The target, a DUF952 domain-containing protein from a Caldilineaceae bacterium: MSSQPTNHAPASVHIFHMLPQQEWDARSDAAIYAPTSLAAEGFIHCTGDTTRLIWVANHFYRQAVGDFVILTIDSTRLQASLQWDEADGFLFPHIYGPLNLDAVTDVQPFPRTDDGQFLPLARDIAQTDT

The starting binder, a 125-residue nanobody: QVQLVETGGGLVQAGGSLRLSCAASGRSLKGFVIAWFRQAPGTEREFVALIGSRGIAKYADSVKGRFVISRDNDKNMAYLQMNSLKSEDTAIYYCGAEYPFGGSNLDDADLYSYWGQGTQVTVSS

The nanobody meets the site with two loops. CDR2 sits against the target's Ala40, Glu41 and Phe43, while CDR3 reaches from the target's Glu23, Thr36 and Ser37 across to a ring-rich patch around His45, Phe60 and Tyr61. Residues are numbered sequentially along each chain, not by an antibody scheme. All structures and binding outcomes here are computed predictions, not measurements. Each mutant is built on the best sequence so far, the working design.

The first mutant is F101Y/L106F, in CDR3. Phe101 nestles among the target's His45, Cys46, Thr47, Leu53 and Val56, and Leu106 rests on its Ser37. The mutant is predicted to bind less strongly than the starting design, so it is dropped. No reliable bound structure emerges, and neither change can be blamed alone.

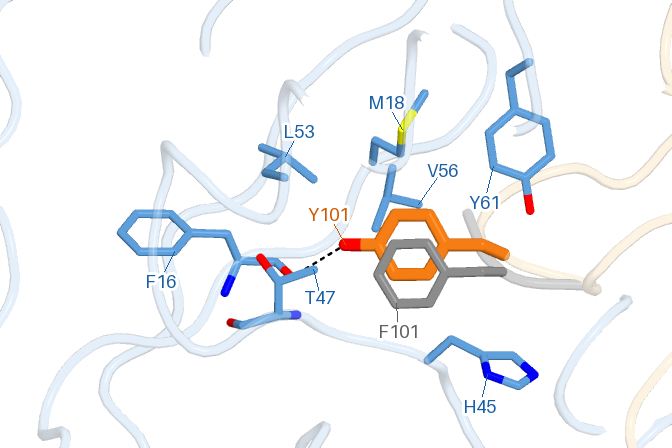
F101Y, with the old side chain gray, the new one orange, and target residues, including His45, Val56 and Tyr61, blue. Only one of the repeated predictions is pictured each time, with dashes for its possible hydrogen bonds; the text follows the consensus of the predictions, so the two can differ.

S53T/K58L alters CDR2, where Ser53 hydrogen-bonds to the target's Glu41 and Lys58 has no lasting partner. In the prediction, the binder bearing both changes outperforms the working design and replaces it. Thr53 keeps the hydrogen bonds and adds packing against Glu41, while Leu58 settles on the target's Ala39 and Ala40. Leucine plausibly suits these small nonpolar residues better than charged lysine, though either change could supply the gain.

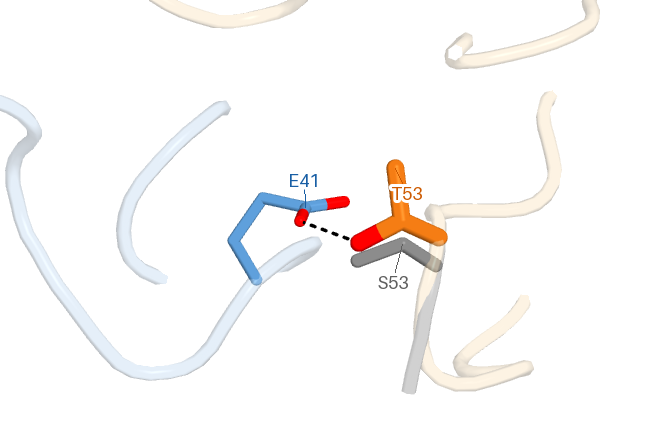
S53T beside the target's Glu41.

D107T changes a CDR3 aspartate that only grazes the target's Thr36. Benchmarked against the working design, it ranks about equally for predicted binding, and Asp107 stays. Threonine is just as peripheral, and contacts elsewhere are both gained and lost, so the charge here probably matters little.

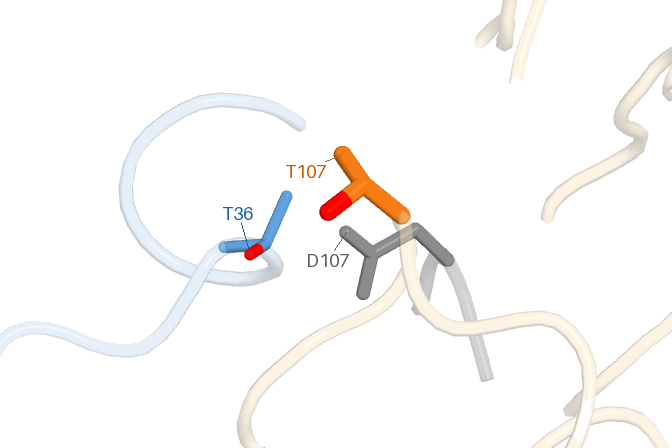
D107T near the target's Thr36.

L58N replaces the leucine covering the target's Ala39 and Ala40 with a polar residue of similar size. The change is computed to be highly unfavorable for binding, so Leu58 remains. The mutant cannot be placed on the target with confidence, but a likely reason is that alanine methyl groups offer an amide nothing in return for the water it must shed.

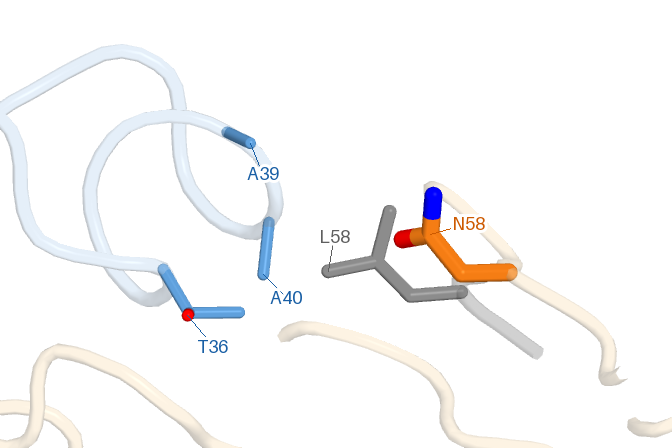
L58N with the target's Thr36, Ala39 and Ala40.

R27Q removes a positive charge in CDR1, where Arg27 makes no consistent contact with the target. On this prediction, it would make binding stronger, and it joins the working design. Gln27 makes no steady contact either. Elsewhere, the binder's Tyr99 gains packing on the target's Tyr61, and the binder's Leu111 on the target's Pro20. The effect may be indirect, but the contacts do not show how.

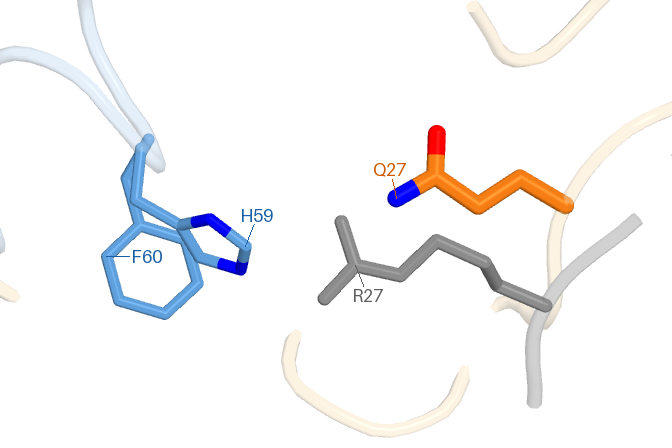
R27Q with the target's His59 and Phe60.

L106H changes a CDR3 leucine that lies against the target's Ser37 and hydrogen-bonds through its backbone to Thr36. The mutant is expected to bind less strongly than the working design and is set aside. His106 merely brushes the target's Ala39, and the nanobody shifts, costing its Arg54 the contacts with the target's Glu41 and Phe43. Leucine probably helps seat the binder as a whole.

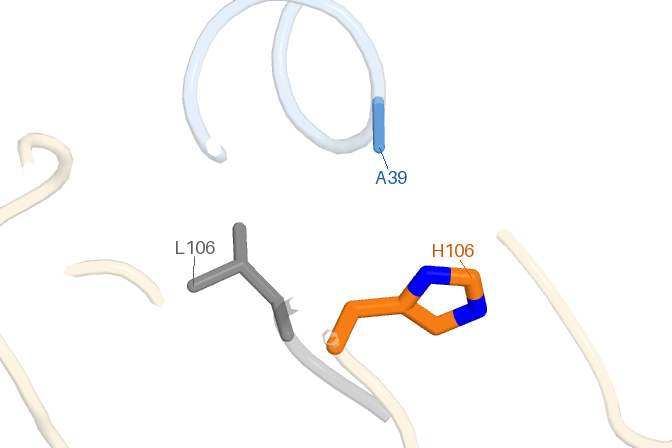
L106H near the target's Ala39, with the old binder laid onto the new pose.

N105G removes a CDR3 side chain that leans on the target's Glu23 and hydrogen-bonds to the backbone of its Thr36. The modelled binder underperforms the working design, so Asn105 stays. Glycine keeps only a backbone bond to Glu23, and the binder's Ser104 and Leu106 lose theirs to the target's Ser37 and Thr36. Asparagine seems to brace this stretch of loop.

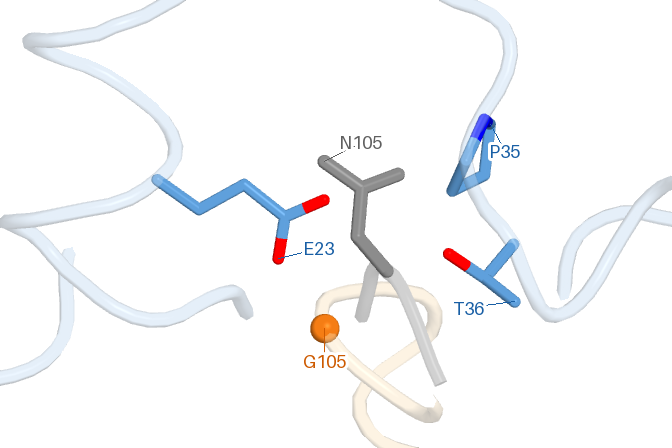
N105G with the target's Glu23, Pro35 and Thr36.

F101W/G103Q enlarges two CDR3 residues. Phe101 now touches the target's His45, Val56, Tyr61 and Phe92, and the Gly103 backbone bonds to the target's Tyr33. Against the working design, the mutant ranks lower for predicted binding and is dropped. Trp101 keeps the old partners and adds the target's Phe60, but Gln103 loses the Tyr33 bond, and the binder's Ser104 and Leu106 lose backbone bonds too. Added bulk may distort the loop, though the two effects cannot be separated.

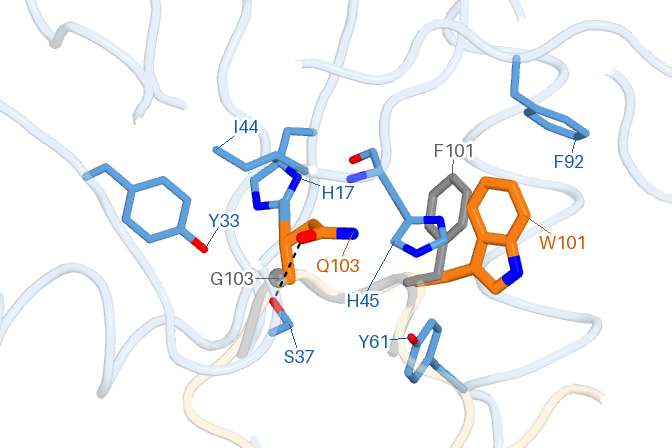
F101W/G103Q among target residues including Tyr33, Ser37, His45, Tyr61 and Phe92.

S113L sits late in CDR3, where serine scarcely reaches the target's Gln63 and Ala64. It is predicted to be favorable for binding and is carried forward. Leucine packs against both residues, although the binder's Leu111 leaves the target's Pro20. The longer, nonpolar side chain probably closes a gap at the edge of the interface.

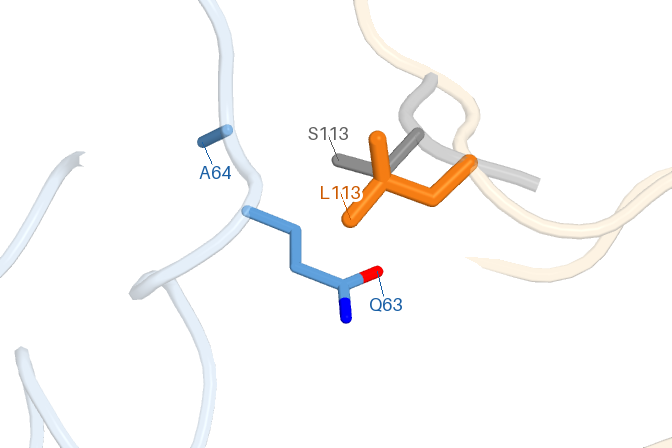
S113L beside the target's Gln63 and Ala64.

F101Y now comes alone, adding a hydroxyl to a ring that currently rests on the target's His45, Phe60 and Tyr61. On this prediction, it would strengthen binding, and Tyr101 enters the working design. Its contacts match those of phenylalanine, so they do not explain the gain. The result casts suspicion on L106F in the first mutant, although the surrounding sequence has changed since.

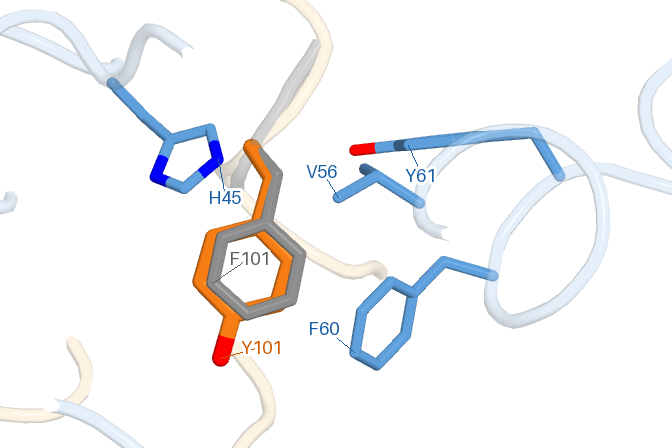
F101Y with the target's His45, Val56, Phe60 and Tyr61.

F32L trims a CDR1 ring that has no regular partner on the target. The mutant is predicted to bind about as strongly as the working design, which keeps Phe32. Leucine does not engage the target either, which likely explains the indifference.

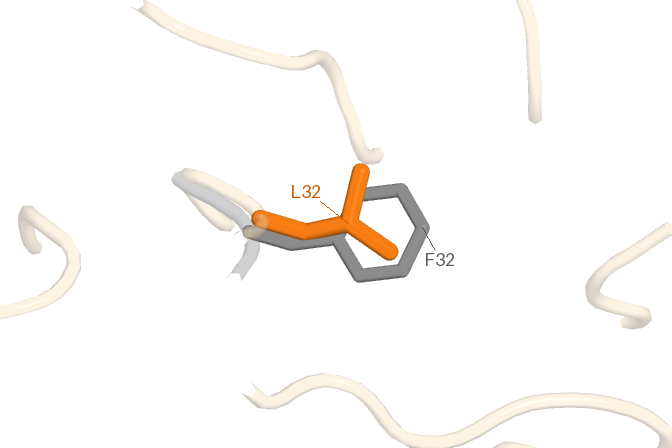
F32L, with no target residue close enough to be drawn.

L58Q returns to the CDR2 leucine over the target's Ala39 and Ala40. The binder bearing it underperforms the working design in the prediction and is discarded. Glutamine still touches Ala39 but loses Ala40. Both amides tried here fall short of leucine, which suggests that this patch prefers a nonpolar cover.

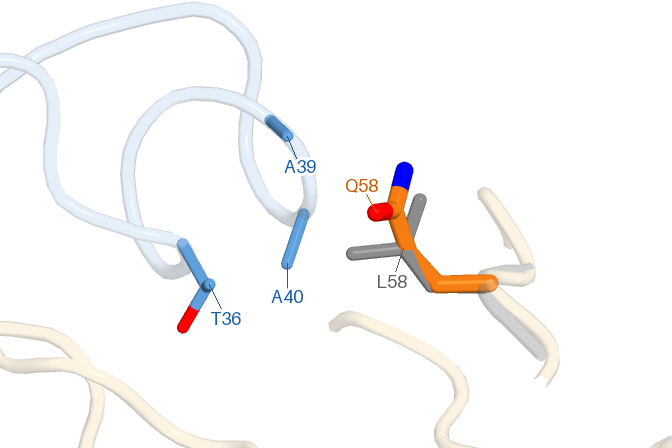
L58Q with the target's Thr36, Ala39 and Ala40.

Y99R replaces a CDR3 ring that lies against the target's Phe60 and Tyr61. Benchmarked against the working design, it ranks far lower for computed binding, and Tyr99 stays. Arginine keeps the Phe60 contact and the backbone bond to Tyr61 but no longer packs on Tyr61. A new hydrogen bond from the binder's Tyr101 to the target's Asp88 does not compensate. A flexible, charged chain is probably a poor substitute for a ring among these aromatics.

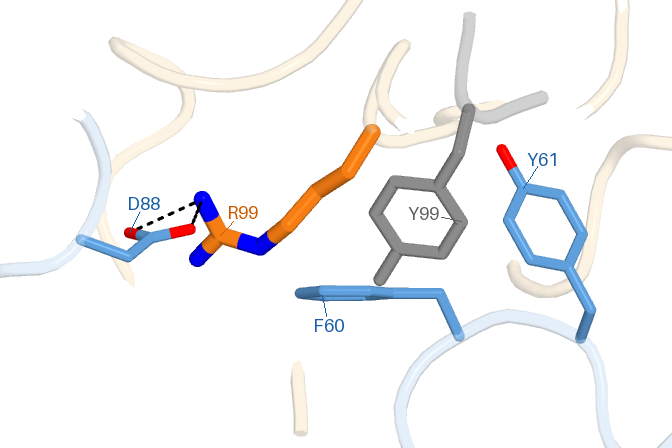
Y99R with the target's Phe60, Tyr61 and Asp88.

G103I/S104Y changes two small CDR3 residues whose backbones bond to the target's Tyr33 and Ser37, respectively. The pair is predicted to be strongly unfavorable for binding and is not kept. Ile103 only skims Ser37, while Tyr104 meets the target's Pro20, Glu23 and Thr36, and the original bonds disappear. Large side chains likely keep the loop from lying close, though either could be responsible.

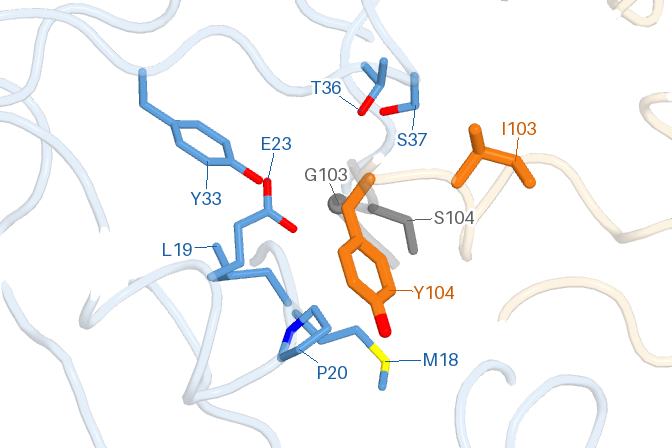
G103I/S104Y among target residues including Pro20, Glu23, Tyr33, Thr36 and Ser37.

S104T adds a methyl group to the serine whose backbone pairs with the target's Ser37. On this prediction, binding would be essentially no different, so Ser104 stays. Threonine preserves the backbone bonds and adds a contact with the target's Pro20, suggesting that the pairing matters more than extra packing.

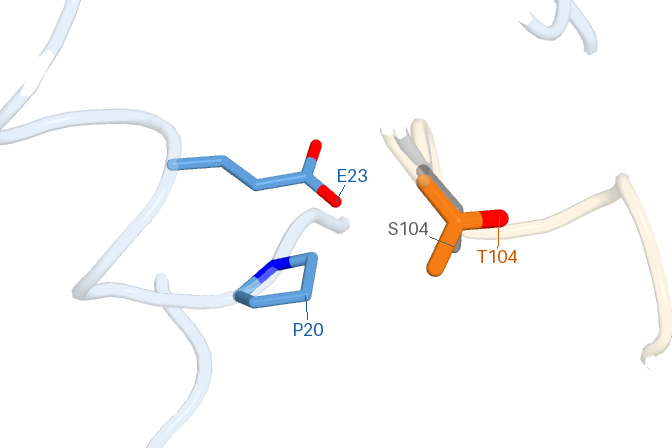
S104T near the target's Pro20 and Glu23.

The best design carries R27Q/S53T/K58L/F101Y/S113L and ranks far above the start for predicted binding: QVQLVETGGGLVQAGGSLRLSCAASGQSLKGFVIAWFRQAPGTEREFVALIGTRGIALYADSVKGRFVISRDNDKNMAYLQMNSLKSEDTAIYYCGAEYPYGGSNLDDADLYLYWGQGTQVTVSS

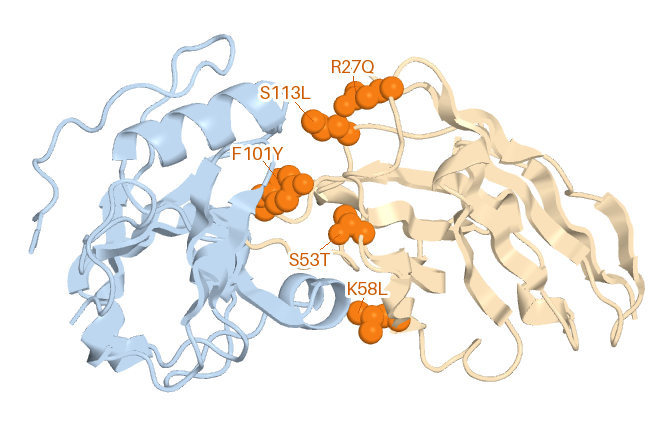
The final complex, with the target pale blue, the binder pale orange, and side chains that differ from the start as orange spheres.

Against this target, the predictions favor aromatic residues at binder positions 99 and 101, with tyrosine the best tried at both, facing the target's His45, Phe60 and Tyr61. They also favor leucine at 58, over the target's Ala39 and Ala40, and at 113, beside its Gln63. In CDR2, Thr53 and Arg54 hydrogen-bond to the target's Glu41, although threonine's benefit is never isolated. Glutamine is preferred to arginine at binder position 27, for no visible reason.

Binder residues 102 to 106 hold on largely through backbone hydrogen bonds, and the predictions favor side chains that preserve them: glycine at 103, serine or threonine at 104, asparagine at 105 and leucine at 106. They argue against amides at 58, arginine at 99, glycine at 105 and histidine at 106. On the evidence of paired changes only, they also argue against phenylalanine at 106 and bulky side chains at 103 and 104.